Nanobody design against the bacterial UPF0102 protein A2X37_01350

Target sequence: MTRIATGKKAEDMAAEYLQAKGMIVIERNFRAKTGEIDLIARDADEIVFVEVRARASSGYGGAAASVDASKRRKVVRAASVWLAARGWDGPCRFDVVAVQGGRLEHIPGAFEADSR

Starting nanobody, numbered sequentially along the chain: QVQLVESGGGLVQAGGSLRLSCAASRSSVFLAFMGWYRQAPGKQRELVADIAVKDWTQYADSVKGRFTIARDNAKNTAYLQMNSLKPEDTAVYYCNALDLDDIYDELWGQGTQVTVSS

The two are predicted to dock like this:
């Protein structure tokens, strides 16, 4: 299985999971020059920007919930582009969905937009 | 076409302060974010700070607590207050922004030199 096929499968699993939780997936693979967002969903009146992580199948080589600072900055920049383009001024959050094999971990609010 | 105009660089002693400004050449454009990168000789360009919608701010770890970014959305102008400057902050500082009319290409200023002497 190629990395592209694995990433596509993990994203599909994440989207199905979020929809089963009652969220509406409104956009996938949003891209701007400065970053990209795997999934954008609506959870009631909140916009949720979702980073999908496919884990290595073995070992404890790092918490799947953890997104390094560089990746977080890119996701936040892409989200800000999306928010500005859509004119959304309501609440939003950043979630992580980690997928390993057939297992899935959803971490709501995994990181904040502001970095101190 | 939109250009970013930078000002406020210069020479300062360690422990001093500088305030950088970056303005879009036309105030009628919509910029999703504005910010600064810096590049010292022989090093890669690195993010210093940016500010986006909802006044979300991001800072490099090396400047947190010393630098503060703000923007005036009506003027499409960003300000970087740099306090407690160190020789390691010496670099060319480049203003950067993203125009909503072309989200696949970033805007960059020409750069302003900041030199911090020990």
């Amino acid at each position: 299985m190629t990395r592209i096929a694995t990433g596509k499968k993990a994203e599909d699993m994440a989207a199905e999971y979020l929809q089963a939780k009652g969220m509406i997936v409104i956009e996938r693979n949003f891209r701007a020059k400065t970053g990209e967002i795997d999934l954008i969903a609506r959870d009631a009146d909140e916009i949720v920007f979702v980073e999908v992580r496919a884990r290595a199948s073995s070992g404890y080589g790092g918490a799947a919930a953890s997104v390094d600072a560089s990746k977080r900055r890119k996701v936040v920049r892409a989200a800000s582009v999306w928010l500005a383009a859509r004119g959304w001024d309501g609440p939003c959050r950043f979630d992580v969905v980690a997928v390993q094999g057939g297992r899935l971990e959803h971490i709501p609010g995994a990181f904040e937009a502001d970095s101190r | 076409q939109v250009q970013l105009v930078e000002s406020g660089g210069g020479l300062v002693q360690a422990g001093g302060s500088l305030r950088l400004s970056c303005a879009a050449s036309r105030s009628s454009v919509f910029l999703a974010f504005m910010g600064w990168y810096r590049q010292a000789p022989g090093k890669q360009r690195e993010l210093v700070a940016d500010i986006a919608v909802k006044d979300w701010t991001q800072y490099a770890d090396s400047v947190k607590g010393r630098f503060t970014i703000a923007r005036d959305n009506a003027k499409n102008t960003a300000y970087l207050q740099m306090n407690s400057l160190k020789p390691e902050d010496t670099a060319v500082y480049y203003c950067n922004a993203l125009d909503l009319d072309d989200i696949y290409d970033e805007l960059w200023g020409q750069g302003t030199q900041v030199t911090v002497s020990s």

All structures and binding effects described here were computed, and none was measured.

Round 1. The edit Q58R, in CDR2, raised computed binding, and this variant became the template for further edits. Glutamine had rested against target R73 and V76. Arginine lay against R73 and S115, with its positive charge close to those of target R73 and R77. That arrangement would normally be unfavorable, so the contacts did not explain the gain.

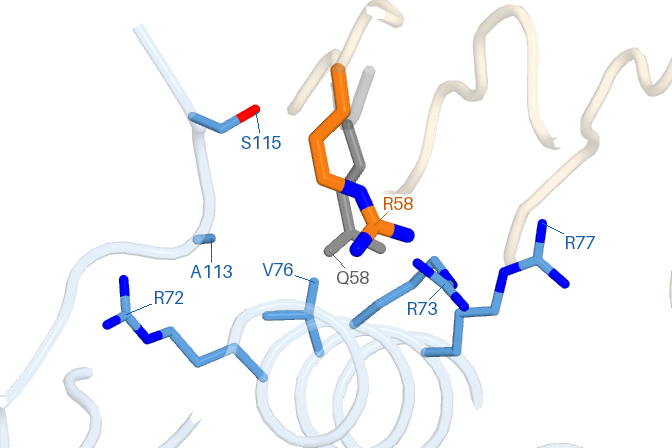
Q58R near target R73, V76, R77 and S115, with the old side chain gray, the new one orange and target residues blue. These views use one predicted model apiece and draw its polar contacts as dashes; a bond that most other predictions lack is treated as absent in the text.

Round 2. With F33I, D55L and Y59H, computed binding fell sharply, and the template was kept. The variant could not be placed reliably on the target. Binder D55 and Y59 had been marginal, whereas the CDR1 ring of F33 had covered target T34, R77 and V81, making its loss the likeliest cause.

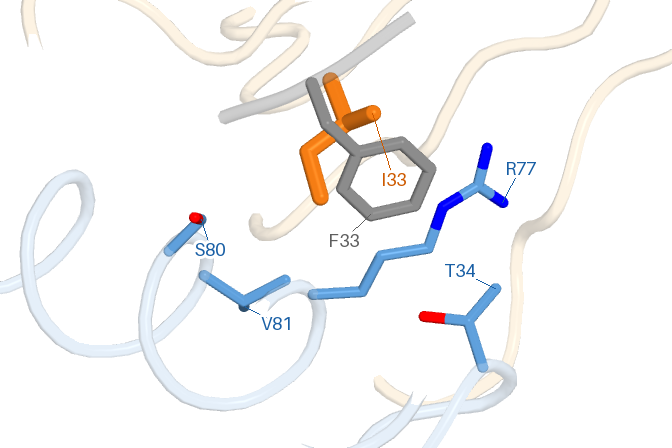
F33I, overlaid on the earlier design's pose, beside target T34, R77, S80 and V81.

Round 3. The CDR2 edits D50E, V53F and R58W sent computed binding up and were carried forward. E50 kept the salt bridge to target R77 and also lay along that residue. F53 extended valine's contacts with S80 and L83 to A84 and W88, and its backbone hydrogen-bonded to S80. W58 stayed against R73 and S115 without arginine's like charge. Each edit could have contributed.

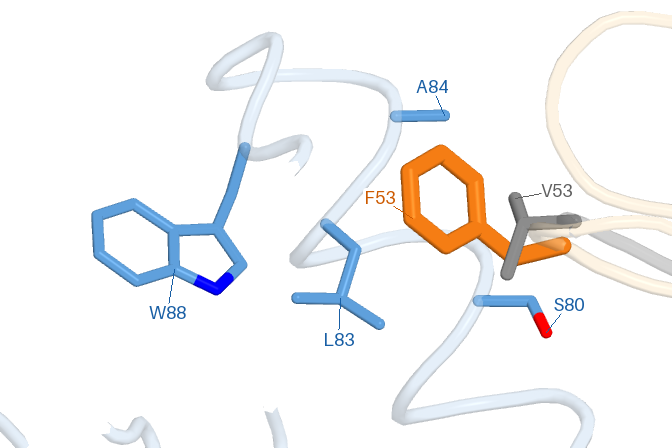
V53F with target S80, L83, A84 and W88.

Round 4. L100F, I103L, Y104G and D105T, all in CDR3, drove computed binding far down and were discarded. L103 retained the backbone hydrogen bond to target K33 but lost isoleucine's nonpolar contacts with target F30, A32 and V81. F100 reached A85 and T105 hydrogen-bonded to K33, evidently without compensating. Glycine may also have loosened the loop.

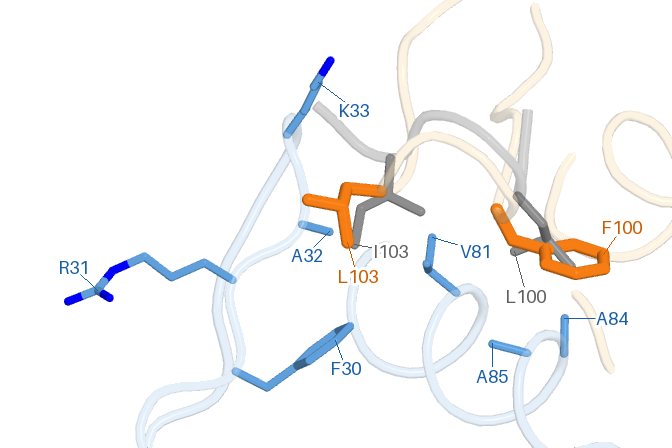
I103L and L100F with target F30, A32, K33, V81, A84 and A85.

Round 5. F53V, K54L, W58Q and D105T also lowered computed binding steeply, leaving the template unchanged. No dependable binding position emerged. The edits shrank the side chains at 53 and 58 and removed the lysine amine that had bonded to the backbone of target D89 and G90, an interaction leucine cannot supply.

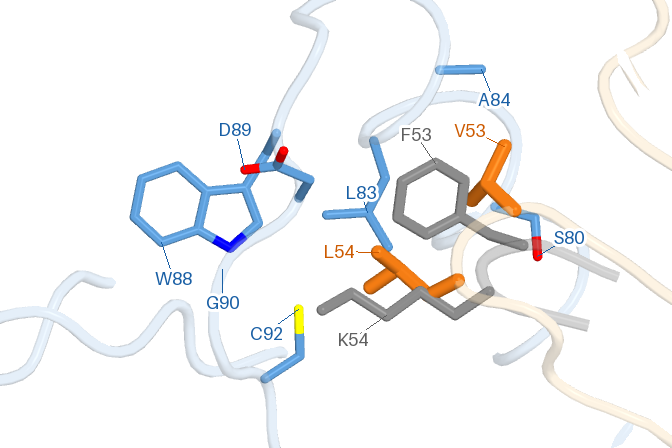
F53V and K54L near target S80, L83, A84, W88, D89 and G90.

Round 6. L98V left computed binding essentially level and was not adopted. Leucine in this CDR3 position had rested on target V81, which the shorter valine only grazed, so the contact appeared dispensable.

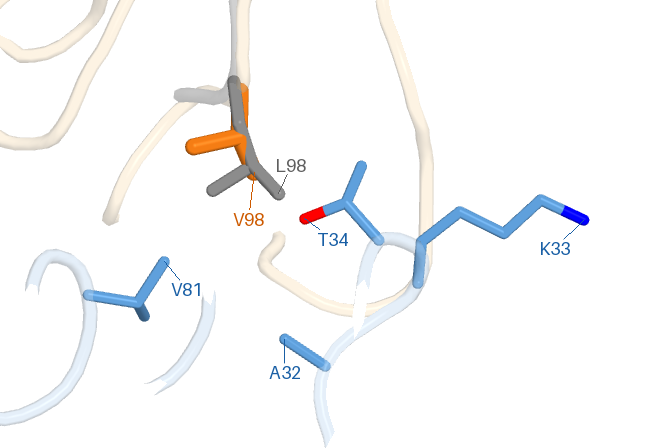
L98V beside target A32, K33, T34 and V81.

Round 7. After E50W, W56F, L100V and Y104D, computed binding dropped heavily, and the template stood. The model left the complex unresolved. E50W removed the charge paired with target R77, while W56F put a smaller ring into a largely nonpolar site formed by V76, L83, C92, F94 and A113. Either could have been costly.

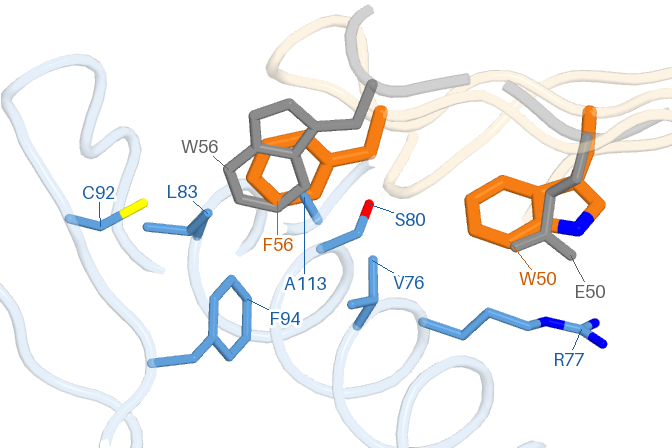
W56F and E50W with target V76, R77, L83, C92, F94 and A113.

Round 8. L31I, A52Y, T57L and D105E took computed binding up, giving a new template. Alanine at 52 had scarcely reached the target helix, but tyrosine lay across V76, R77 and S80. L57 preserved the backbone bonds to target D114 and S115 and added contact with R116. The backbone of binder A32 also gained a hydrogen bond to S80. I31 and E105 remained peripheral, so the CDR2 edits were the more plausible contributors.

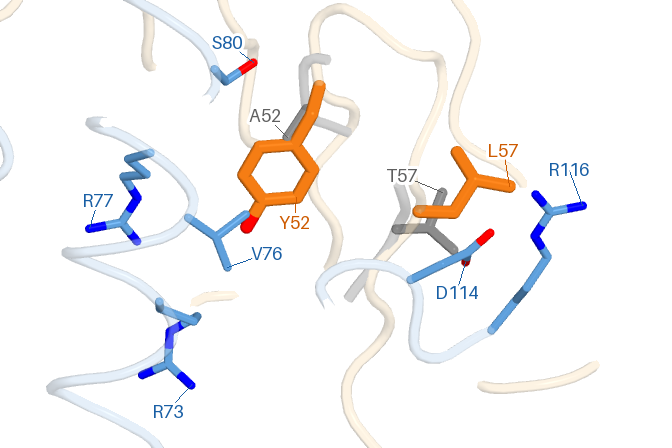
T57L and A52Y with target V76, R77, S80, D114 and R116.

Round 9. The combination of W56K, L98V and L100I brought computed binding down and was set aside. Of tryptophan's broad contact surface, lysine retained only target A113, although binder F53 now reached C92 and F94. I100 still met A84, and L98V had been neutral earlier, which pointed toward position 56.

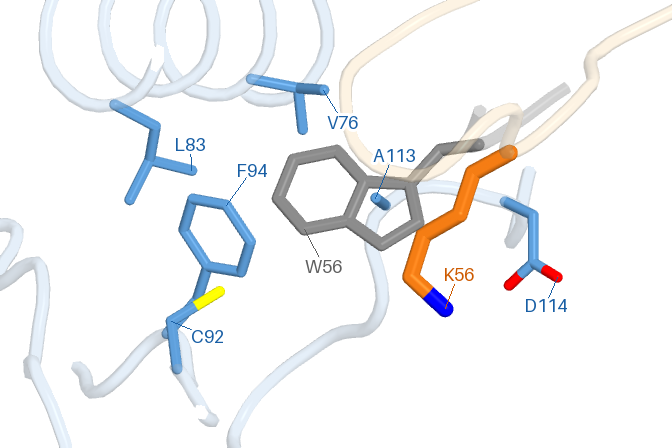
W56K with target V76, L83, C92, F94, A113 and D114.

Round 10. Y52F, F53W, K54Q and L57Y lowered computed binding, so the template remained. F52 matched tyrosine's contacts, and W53 added packing and a hydrogen bond at target W88. Q54 bonded to the backbone of W88 and G90 but gave up D89 and L83, while Y57 lost the backbone bond to D114. Those losses may have outweighed the larger ring at 53.

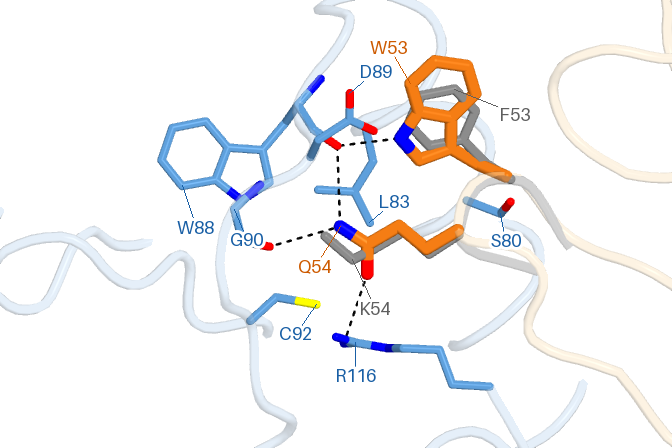
F53W and K54Q near target S80, L83, W88, D89 and G90.

Round 11. E50P, F53L and L100I caused a large fall in computed binding and were not kept. Proline made no lasting target contact, forfeiting the salt bridge to R77, and may have distorted its strand. L53 still covered target L83 and A84, and I100 still met A84, leaving E50P the main suspect.

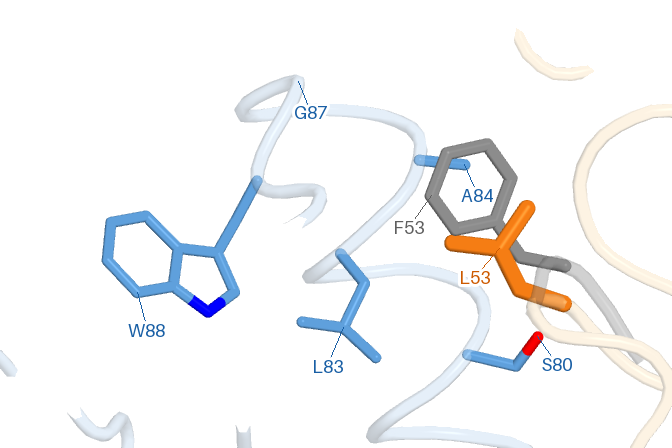
F53L with target S80, L83, A84, G87 and W88.

Round 12. With L57Q, L98V and Y104N, computed binding held steady, and the template was retained. Q57 reproduced leucine's backbone bonds to target D114 and S115 and its contact with R116, suggesting that this position did not require a hydrophobic side chain. V98 and N104 sat at the fringe of the interface.

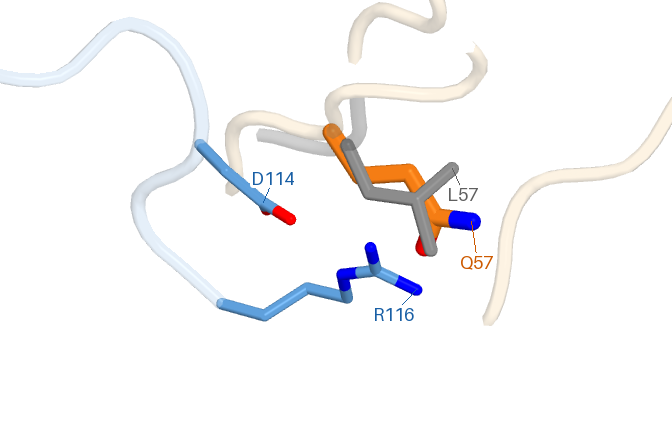
L57Q beside target D114 and R116.

Round 13. W56K alone sent computed binding down and was rejected. Lysine again touched only A113, abandoning target V76, L83, C92, F94 and D114. New bonds from binder E50 to R116 and from Y52 to the A113 backbone did not make up the difference. A slender, charged chain was presumably a poor substitute for an indole in this nonpolar site.

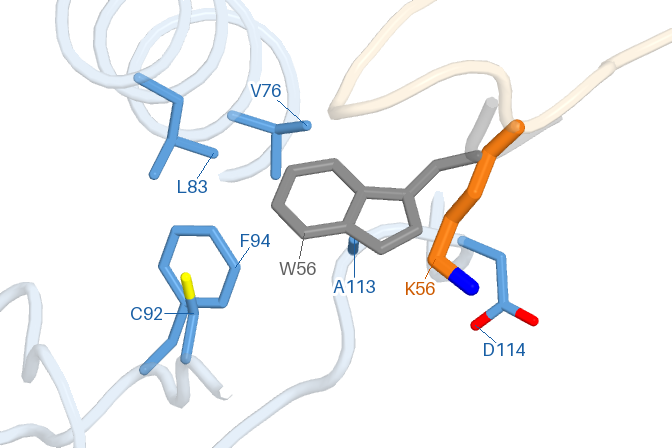
W56K against target V76, L83, C92, F94 and A113.

Round 14. Computed binding went down steeply with F33L, Y52W and L98I, and the template stayed. L33 lost target V81, while W52 spread to R73 and I98 kept leucine's contact. The hydrogen bonds from binder Y37 to R77 and from L57 to D114 disappeared. The smaller residue at 33, the bulkier one at 52, or both may have disturbed the fit.

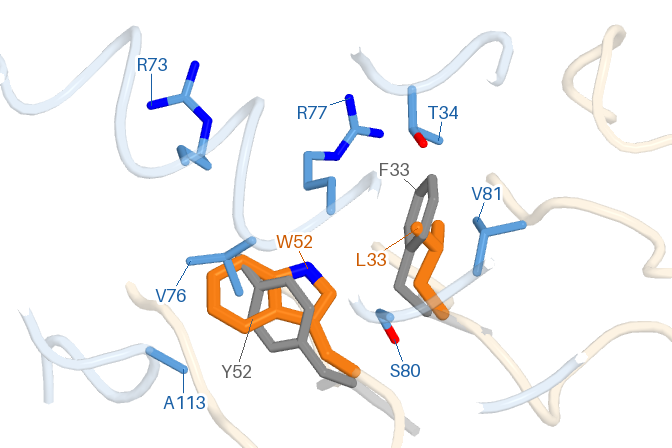
Y52W and F33L with target T34, R73, V76, R77, S80 and V81.

Round 15. F33H, F53D and I103L cut computed binding severely and were dropped. H33 hydrogen-bonded to target R77 but left T34 and V81. D53 merely brushed A84, and L103 had no persistent target contact. Nonpolar packing thus receded in all three loops, and the blame could not be apportioned.

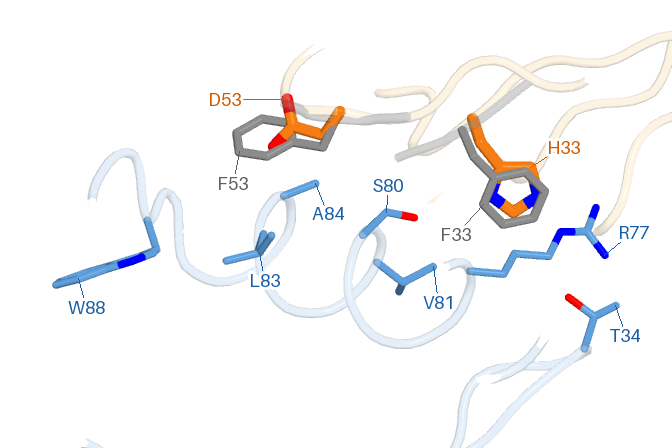
F33H and F53D with target T34, R77, S80, V81, L83 and A84.

Round 16. Y52F, L57F and I103A moved computed binding down, and the template again stood. F52 kept tyrosine's contacts, and F57 kept the backbone bonds while trading target R116 for packing against D114. A103, however, lost both the backbone bond to K33 and the contacts with target F30, A32 and V81, the most evident deficit.

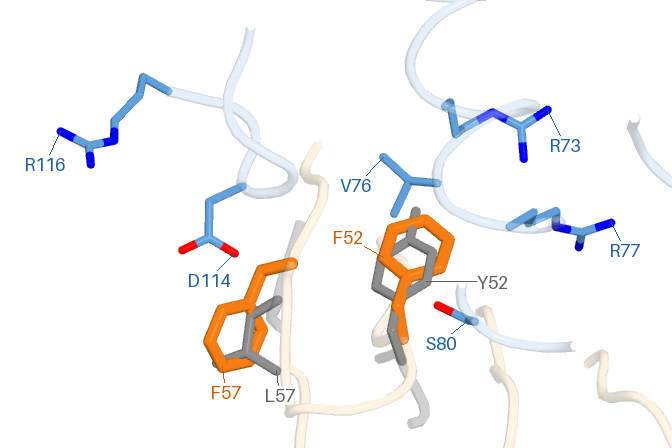
Y52F and L57F near target V76, R77, S80, D114 and R116.

Round 17. The single CDR1 edit A32M produced a large drop in computed binding and was not adopted. Methionine kept target V81 and reached A84, but the backbone bond to S80 was lost. Binder F33 also parted from V81, and I103 from target F30. The longer side chain probably crowded a spot where the nanobody lay close to the helix.

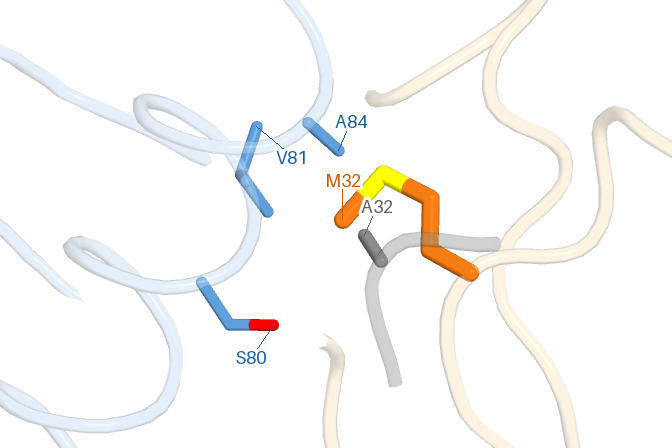
A32M with target S80, V81 and A84.

The best design was the template from round 8, which carried L31I, D50E, A52Y, V53F, T57L, Q58W and D105E relative to the start. Its computed binding was far above that of the starting nanobody, and its interface was predicted with confidence.

Final sequence: QVQLVESGGGLVQAGGSLRLSCAASRSSVFIAFMGWYRQAPGKQRELVAEIYFKDWLWYADSVKGRFTIARDNAKNTAYLQMNSLKPEDTAVYYCNALDLDDIYEELWGQGTQVTVSS

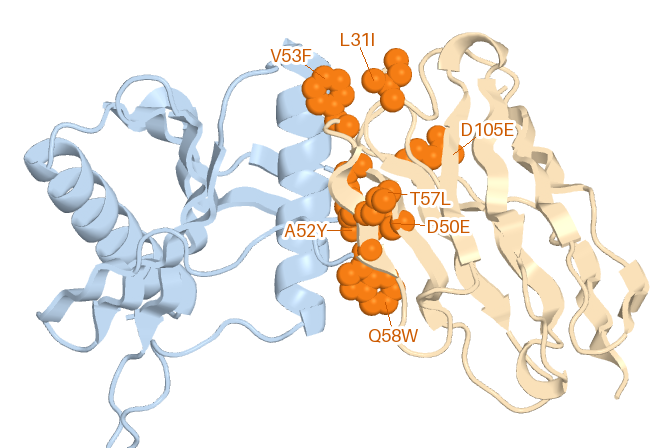
The final complex, with the target pale blue, the binder pale orange and side chains that differ from the start shown as orange spheres.

The predictions favored a binder that covered the target helix from R73 to A84 and gripped the strands and loops on either side. Single edits gave the clearest evidence: position 56 favored tryptophan over lysine against target V76, L83, C92 and F94, and position 32 favored small alanine over methionine beside S80 and V81.

Grouped edits suggested the rest, with less certainty. Target R77 was best met by an acid at binder position 50, a hydrogen bond from Y37, and the rings of F33 and Y52. Phenylalanine at 53 suited target L83 and A84, lysine at 54 suited the backbone of D89 and G90, and isoleucine at 103 suited target F30, A32 and V81. Backbone bonds from binder 57 and 103 secured the edges, while the side chains at 57, 98 and 104 tolerated some change. On these predictions, the things to avoid were bulk at 32, loss of the acid at 50, and smaller or charged replacements for the nonpolar residues at 33, 53, 56 and 103.